The surface this nanobody covers on ribosomal protein bL27 of Deinococcus radiodurans is a patch of short strands and loops. It offers hydrophobic side chains to lean against and several glycines that leave the backbone accessible.

Target sequence: MAHKKGVGSSKNGRDSNPKYLGVKKFGGEVVKAGNILVRQRGTKFKAGQGVGMGRDHTLFALSDGKVVFINKGKGARFISIEAAQTEVAAD

Starting nanobody: QLQLVESGGGLVQAGGSMRLSCAASGSANSYFDGWHRQAPGKQRELVAAIYDGSTQYDDSVKGRFTISRDNTKNTVYLQMNSLKVEDTAVYYCARYVLSDNGRAYWGQGTQVTVSS

Folding the sequences together gives this model.
């Protein structure tokens, strides 16, 4: 097999430990400002509404609300915060 | 350590304007700042946030409130225009330190009272 010899995943993460990478919040999850949403090495996920991107490409919530994943095709994936309505505990 | 001090609150008539300041003493890498408010009997809620020039606002204050930052003074501002009685609350500034897993550092709060 000329199958992915030396699968690139074994060599990625030179400056960061791969065990800290990944999606940290799922779609529909309620979050608060400051919550870390994704730790990533590149921009696999992009910052949408209510989301900031740090210098290390970490995505984080800039506002309270519900996490929404938006797939725009051809690998363009965005994470946004749907504006909070004081989520269900509004009483 | 990192300390935040709010100032600029007080009493103002409805329709008036007020500017809050939040001076940070200390430094942190990779952070963003926000203003929150807590009205009597209500949960504390995010009003506005600023990161690297990008801003976010609660819908109830869009077009009336503006968050800004002066990096040379390590100070964050909240300009509040067209104030309404419903804006009455204790206003808190917060700094979220991303390298500390998004931990928020809070000021002591400043009272804003809007009278009709």
């Amino acid at each position: 097999m000329a199958h992915k010899k030396g699968v690139g995943s074994s060599k990625n993460g030179r400056d960061s430990n791969p065990k800290y990478l990944g999606v940290k919040k799922f779609g529909g999850e309620v979050v608060k400002a400051g919550n870390i949403l994704v730790r990533q090495r590149g921009t696999k996920f992009k910052a949408g509404q209510g989301v900031g991107m740090g210098r290390d490409h970490t995505l984080f919530a800039l506002s309270d609300g519900k996490v929404v994943f938006i797939n725009k095709g051809k690998g363009a994936r965005f994470i946004s915060i749907e504006a909070a309505q004081t989520e269900v505990a509004a009483d | 350590q990192l300390q935040l001090v709010e100032s600029g609150g007080g009493l103002v008539q409805a329709g008036g304007s007020m500017r809050l300041s939040c001076a940070a003493s200390g430094s942190a890498n990779s952070y963003f700042d926000g203003w929150h408010r807590q009205a009597p009997g209500k949960q504390r809620e995010l009003v506005a946030a600023i990161y690297d020039g990008s801003t976010q606002y609660d819908d109830s204050v869009k077009g009336r409130f503006t968050i800004s930052r002066d990096n040379t003074k390590n100070t964050v501002y909240l300009q509040m225009n067209s104030l309404k009685v419903e804006d009455t609350a204790v206003y808190y500034c917060a700094r979220y330190v991303l390298s500390d897993n998004g931990r928020a550092y809070w000021g002591q709060g400043t009272q804003v009272t809007v009278s009709s």

Every structure and outcome here is computed, so each statement about binding is a model's estimate and not a measurement. Numbering runs sequentially along each chain, without an antibody scheme.

At the start, the binder's Phe32 (CDR1), Tyr51 (CDR2) and Leu98 (CDR3) gather around target Phe60. The binder's Tyr96 lies against target Ala33 and Gly34, while its Gln56 and Leu46 reach target Leu62 and Ser63, respectively. Each step mutates the current lead, initially this design, and is compared with it.

What happens if we combine Ser30Asn, Asn101Asp and Gly102Val?

Result: The design ranks about level, and the start remains the current lead. In CDR3, Val102 settles against target Gly34, but Asp101 gives up the faint contacts of the asparagine. Binder position 30 holds nothing steadily either way. Salt bridges appear elsewhere, to target Arg39 and Arg55, without a net benefit.

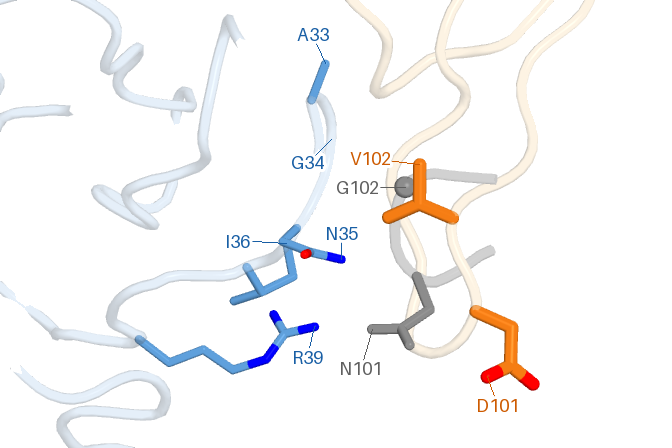
Gly102Val and Asn101Asp near target Gly34, Ile36 and Arg39, with old side chains gray, new ones orange and target residues blue. Throughout, dashed lines are the polar contacts of just the one model drawn; only those that persist from model to model count as bonds in the text.

How does the binder respond to Phe32Tyr with Tyr96Met?

Result: Its rank is essentially unchanged, and neither mutation is kept. Both original rings touch target Ala33 and Gly34. The variant cannot be placed reliably on the target, so contacts cannot explain the tie.

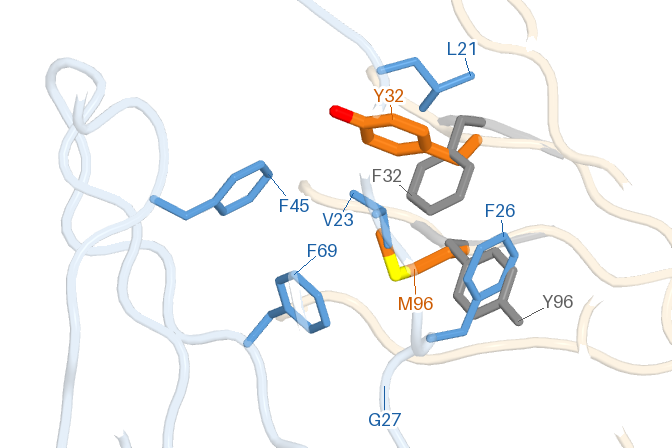
Phe32Tyr and Tyr96Met, with the old binder overlaid on the new pose, near target Phe26, Phe45 and Phe69.

What does Ser99Gly, which removes a side chain from CDR3, do?

Result: The modelled interaction gets stronger, and this becomes the current lead. Ser99 has no lasting contact, whereas Gly99 forms backbone-to-backbone hydrogen bonds with target Gly34 and Ile36. Glycine's flexibility probably lets the two main chains line up. The binder's Asp100 also bonds to target Asn35 and its Asp52 meets target Arg55, although its Leu46 leaves target Ser63.

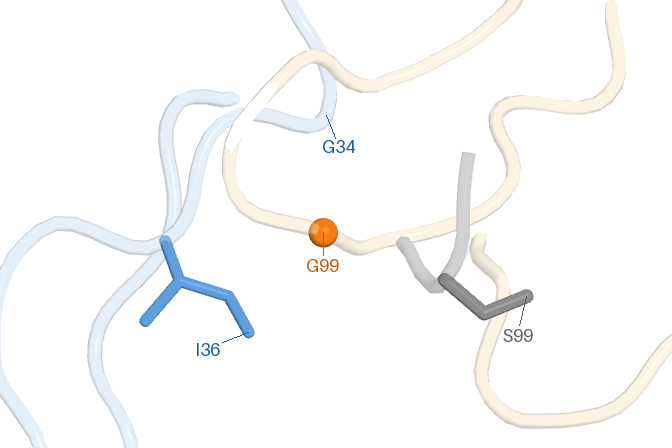
Ser99Gly beside target Gly34 and Ile36, with the old binder overlaid on the new pose.

With Gly99 in place, what comes of Ser30Asp plus Gly102Val?

Result: The pair ranks lower and is dropped. Val102 rests on target Gly34 and Asn35, which the glycine only grazes, but Asp30 finds no partner. The binder shifts, and its Leu98 loses target Gly34 and its Gln56 loses target Leu62, perhaps outweighing the added packing.

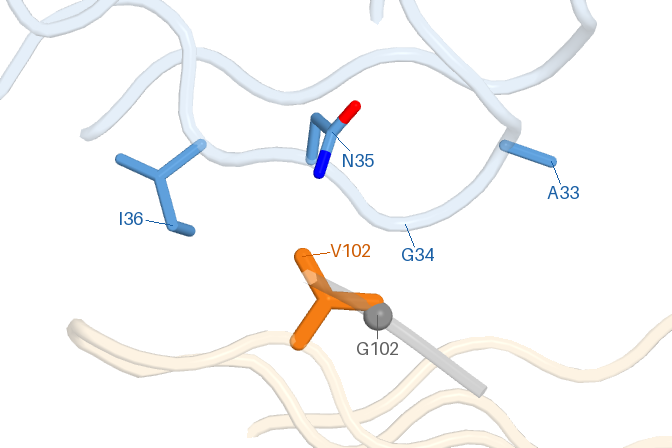
Gly102Val beside target Ala33, Gly34, Asn35 and Ile36.

Where do Ala49Leu and Asn101Gln take us?

Result: The modelled interaction gets much weaker. In the current lead, Ala49 of CDR2 just brushes target Leu62, and Asn101 makes a backbone hydrogen bond to target Asn35. The variant has no dependable placement. Crowding by leucine is possible, but the two mutations cannot be separated.

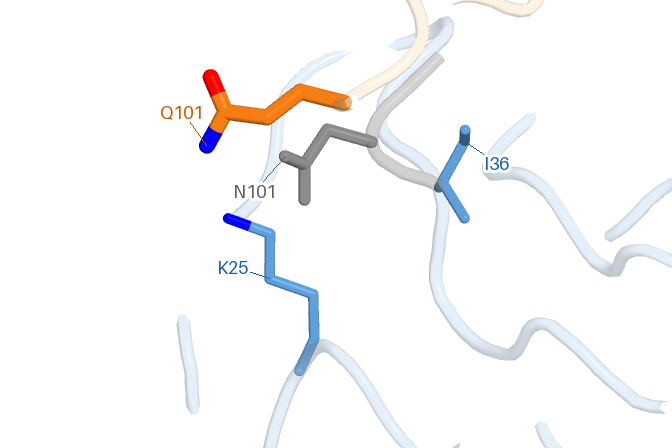
Asn101Gln near target Lys25 and Ile36, with the old binder overlaid on the new pose.

What would you expect from Tyr51Asp together with Leu98Val?

Result: This design ranks far lower. The binder's Tyr51 covers target Met53, Gly54 and Phe60, and its Leu98 covers target Gly34, Ile36 and Phe60. No trustworthy complex emerges after the change. Adding a charge and shortening a hydrophobic side chain plausibly strips too much cover from the target's phenylalanine.

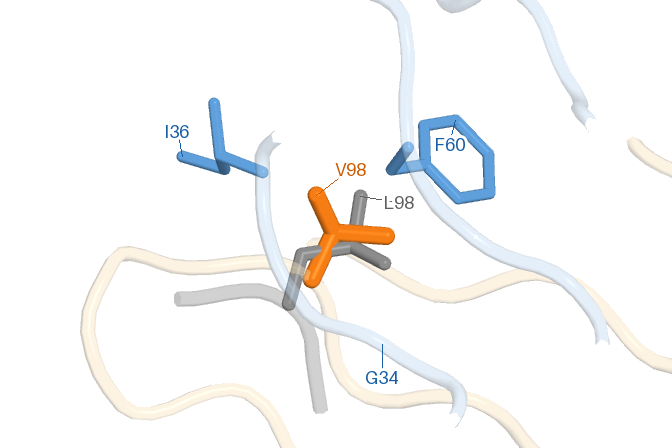
Leu98Val beside target Gly34, Ile36 and Phe60.

How do Ala49Met and Asn101Arg fare?

Result: They weaken the modelled interaction. Met49 reaches target Leu62 more fully than alanine does, but Arg101 only skims target Asn35, losing the backbone hydrogen bond. The binder's Asp52, Gln56 and Leu98 also lose packing, which new polar contacts from its Tyr51 and Asp100 apparently do not repay.

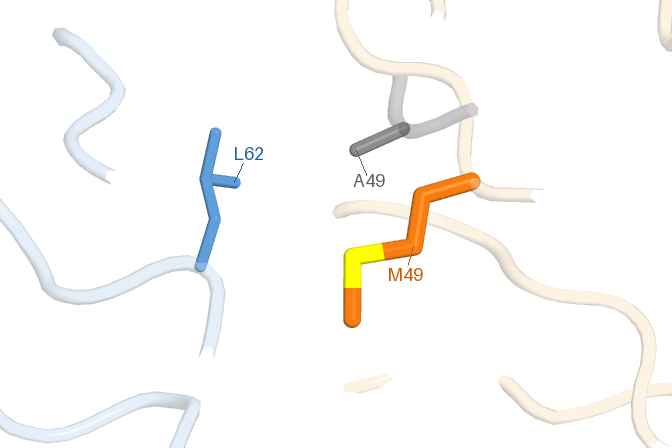
Ala49Met beside target Leu62.

What if we make Phe32Leu and Gln56Ile?

Result: The ranking falls steeply. The binder's Phe32 sits against target Phe60 and Leu62, and its Gln56 hydrogen bonds to the backbone of target Val51. Leucine offers less surface, and an isoleucine side chain cannot hydrogen bond. Either loss could matter, and the variant's position is too uncertain to tell us more.

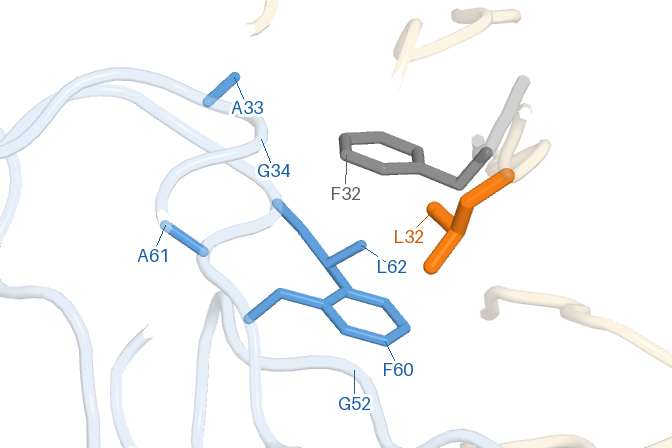
Phe32Leu among target Gly34, Gly52, Phe60 and Leu62.

What does Tyr51Asn do on its own?

Result: The modelled interaction holds about steady, and the current lead stays. Asn51 exchanges the ring's packing for a hydrogen bond to the backbone of target Met53. The binder moves, bringing its Tyr96 onto target Phe60 while its Gly99 loses the bond to target Gly34. These gains and losses seem to cancel.

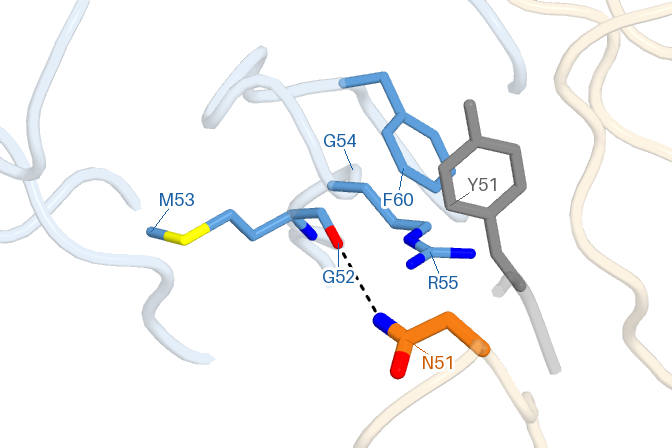
Tyr51Asn beside target Met53, Gly54 and Phe60.

And Ser30Asp by itself?

Result: It ranks lower. Neither serine nor aspartate at this CDR1 position keeps a hold on the target, so direct contacts do not explain the drop. Elsewhere, the binder's Asp52 comes away from target Arg55.

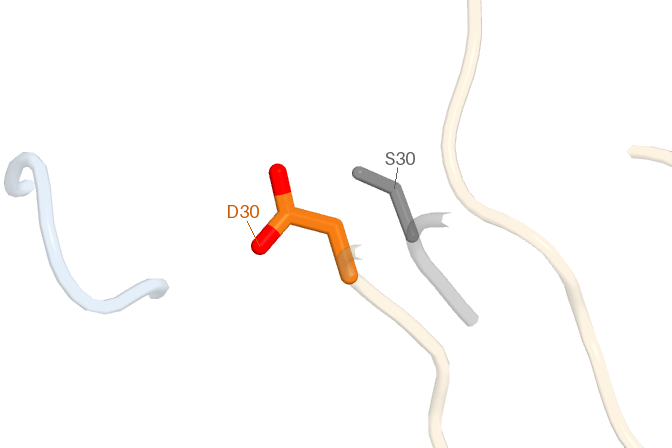
Ser30Asp, with no target residue near enough to draw.

What follows from Asp52Glu, which lengthens an acidic side chain in CDR2?

Result: The modelled interaction gets weaker. Asp52 lies against target Arg55, whereas Glu52 makes a backbone hydrogen bond to it. The binder's Tyr51 loses target Met53 and its Gln56 loses target Leu62, suggesting that keeping the charge is not enough to keep the loop seated.

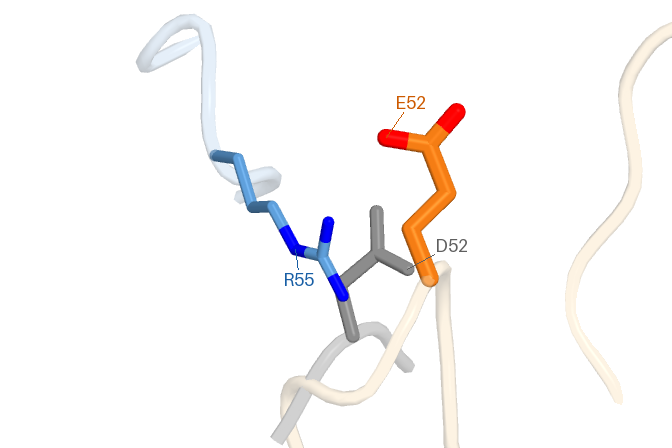
Asp52Glu beside target Arg55.

How about a small, neutral residue there, with Asp52Ser?

Result: This probably ranks lower, and Asp52 stays. Ser52 touches target Gly54 in place of Arg55. The same packing on target Met53 and Leu62 disappears as with glutamate, so aspartate may help position CDR2 in this pose.

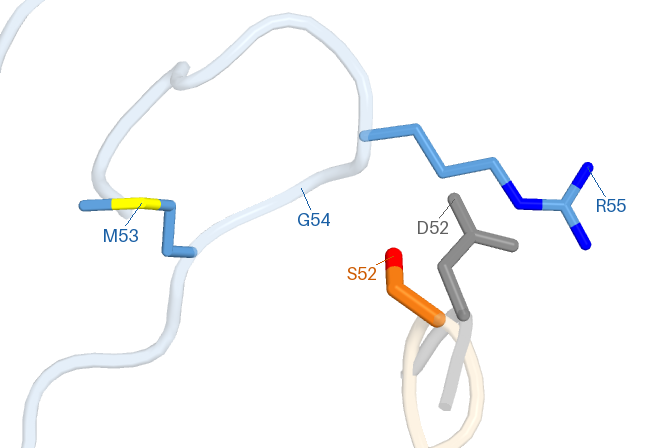
Asp52Ser beside target Met53, Gly54 and Arg55.

What is the effect of Leu98Asn, a polar replacement of similar size?

Result: The variant ranks lower. Leu98 nestles against target Gly34, Ile36 and Phe60, while Asn98 makes no stable contact, presumably because an amide suits that nonpolar spot poorly. The binder shifts, its Tyr31 moves onto target Ile36 and Phe60, and its Gly99 loses its backbone pairing.

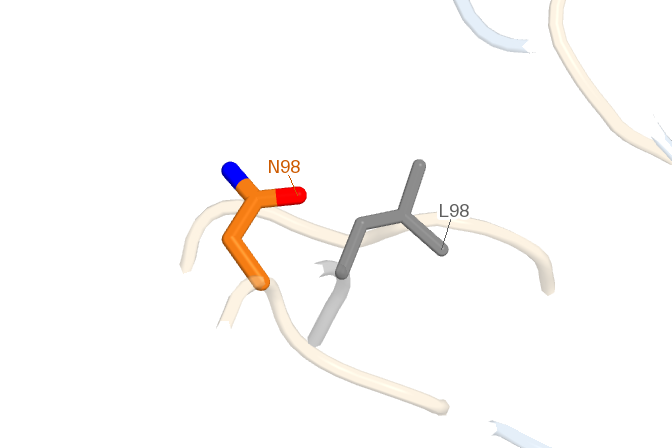
Leu98Asn, with the old binder overlaid on the new pose and no target residue near enough to draw.

What do Asp52Gly, Gly99Asp and Ala104Leu do together?

Result: A far weaker modelled interaction follows, with no reliable binding position. The mutations replace the binder's Asp52, which touches target Arg55, its Gly99, which pairs with target Gly34 and Ile36, and its unengaged Ala104. Losing Gly99 is a reasonable suspect, though this step does not isolate it.

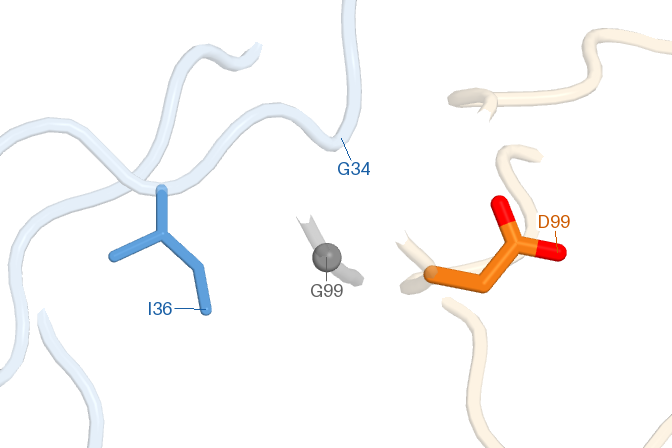
Gly99Asp beside target Gly34 and Ile36.

Where does Asp52Gln with Gly99Ser land?

Result: It ranks below the current lead. Gln52 only grazes target Met53 and Arg55, and the restored Ser99 lacks the backbone bonds to target Gly34 and Ile36. That fits the earlier preference for glycine, although the glutamine may share the cost.

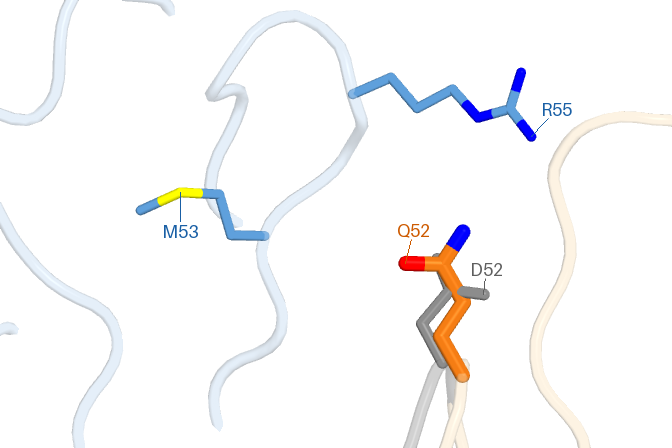
Asp52Gln near target Met53 and Arg55, with the old binder overlaid on the new pose.

What happens with Asn101Leu alone?

Result: The modelled interaction is probably weaker, so the mutation is left behind. Leu101 keeps the backbone hydrogen bond to target Asn35 but gains no packing. Its neighbor Asp100 switches a backbone bond from target Asn35 to Lys25, which gives no clear explanation.

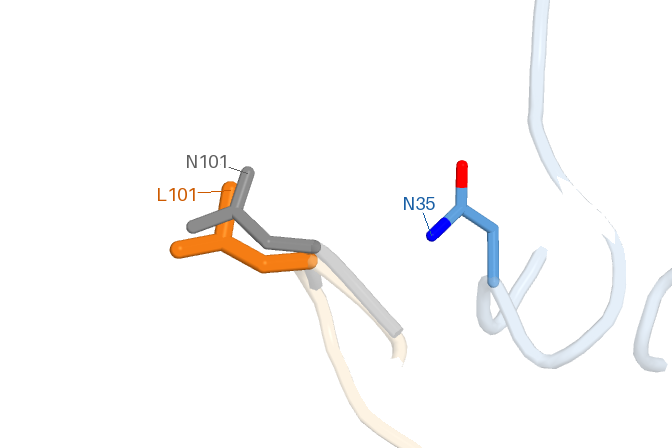
Asn101Leu beside target Asn35.

What should we expect from Ser30Asp, Phe32Trp and Gly102Val combined?

Result: The modelled interaction gets much stronger, and all three enter the current lead. Trp32 keeps the phenylalanine's contacts with target Phe60 and Leu62, adds target Gly52, and hydrogen bonds to the backbone of target Met53. In a shifted pose, Asp30 forms a salt bridge and a hydrogen bond with target Arg55, where serine had no partner, and Val102 fits against target Gly34, Ile36 and Phe60. The binder's Tyr51 and Asp52 give up packing.

Recall that Ser30Asp with Gly102Val ranks lower without the tryptophan. Trp32 therefore makes the difference in this background, perhaps because its larger ring and hydrogen bond donor seat the binder where the other two become useful. It is not tested alone.

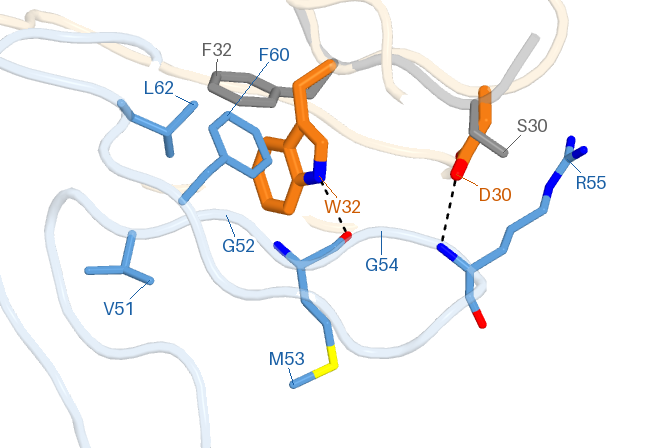
Phe32Trp and Ser30Asp near target Met53, Arg55, Phe60 and Leu62, with the old binder overlaid on the new pose.

How does this design respond to Tyr96Val?

Result: It ranks far lower, and tyrosine stays. Tyr96 now spans target Ala33, Gly34, Phe60 and Leu62 and hydrogen bonds to the backbone of that leucine. Valine reaches only target Gly34. The binder moves and its Trp32 loses the bond to target Met53, suggesting that the tyrosine supports the wider arrangement.

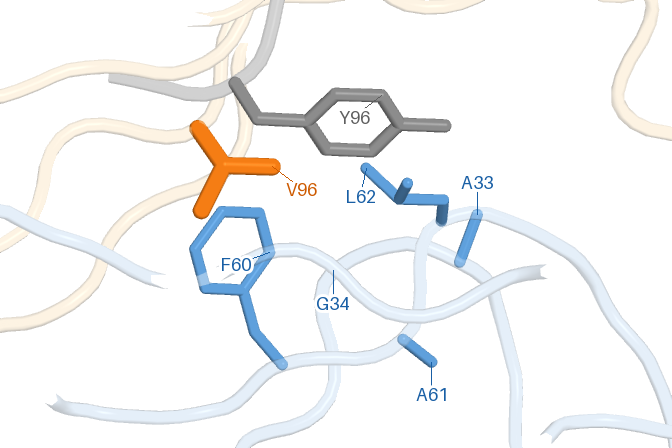
Tyr96Val among target Ala33, Gly34, Phe60 and Leu62.

What comes of pairing Asn101Asp with Ala104Ile?

Result: The design ranks higher and becomes the current lead. Asp101 turns a glancing contact with target Arg39 into a salt bridge. Ile104 reaches target Ala33 and Gly34, which alanine does not hold, as the binder's Tyr96 releases them. Both charge pairing and added packing may help, but their shares are unknown.

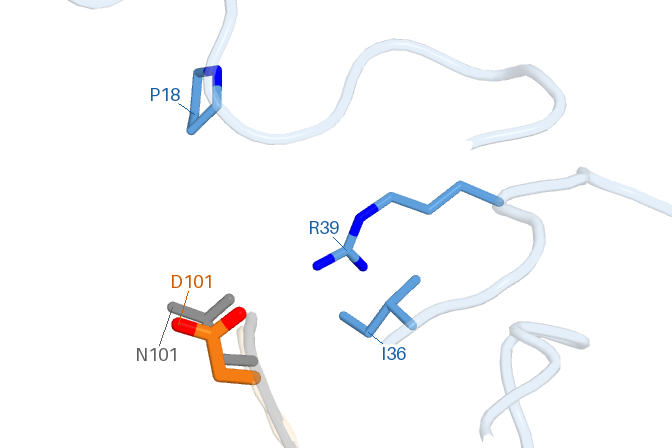
Asn101Asp beside target Pro18, Ile36 and Arg39.

This design is the best of the series, ranking far above the start with a confidently predicted interface. It carries Ser30Asp, Phe32Trp, Ser99Gly, Asn101Asp, Gly102Val and Ala104Ile.

Final nanobody: QLQLVESGGGLVQAGGSMRLSCAASGSANDYWDGWHRQAPGKQRELVAAIYDGSTQYDDSVKGRFTISRDNTKNTVYLQMNSLKVEDTAVYYCARYVLGDDVRIYWGQGTQVTVSS

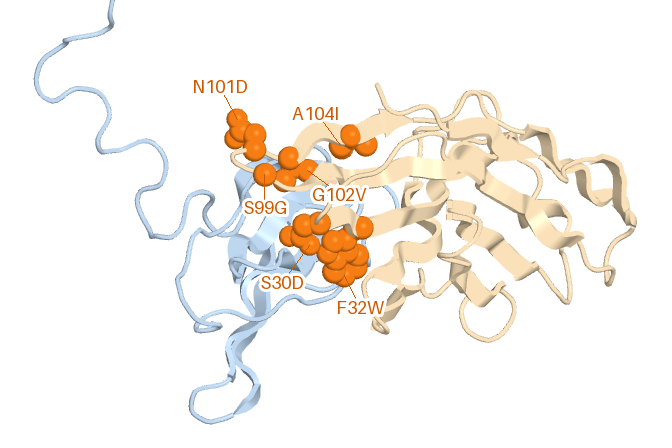
The whole final complex, with the target pale blue, the binder pale orange and side chains that differ from the start as orange spheres.

So what does this target want from a binder? The predictions favor large aromatics that can also hydrogen bond: the binder's Trp32 and Tyr96 cover target Phe60 and Leu62 while bonding to nearby backbone. Hydrophobic side chains at binder positions 98, 102 and 104 spread this cover across target Phe60, Gly34 and Ala33, and the binder's Gln56 bonds to the backbone around target Gly50. Glycine is favored at binder position 99, although it has no steady contact in the final complex. Aspartates at binder positions 30 and 101 suit target Arg55 and Arg39, provided the pose brings them within reach.

The predictions disfavor shrinking the binder's Tyr96 to valine, making its Leu98 polar, or adding Asp30 without a partner. They also lean against replacing its Asp52, at least in the earlier pose. Throughout, they favor judging a side chain together with its neighbors, since mutations that rank lower in one setting can belong to the best design in another.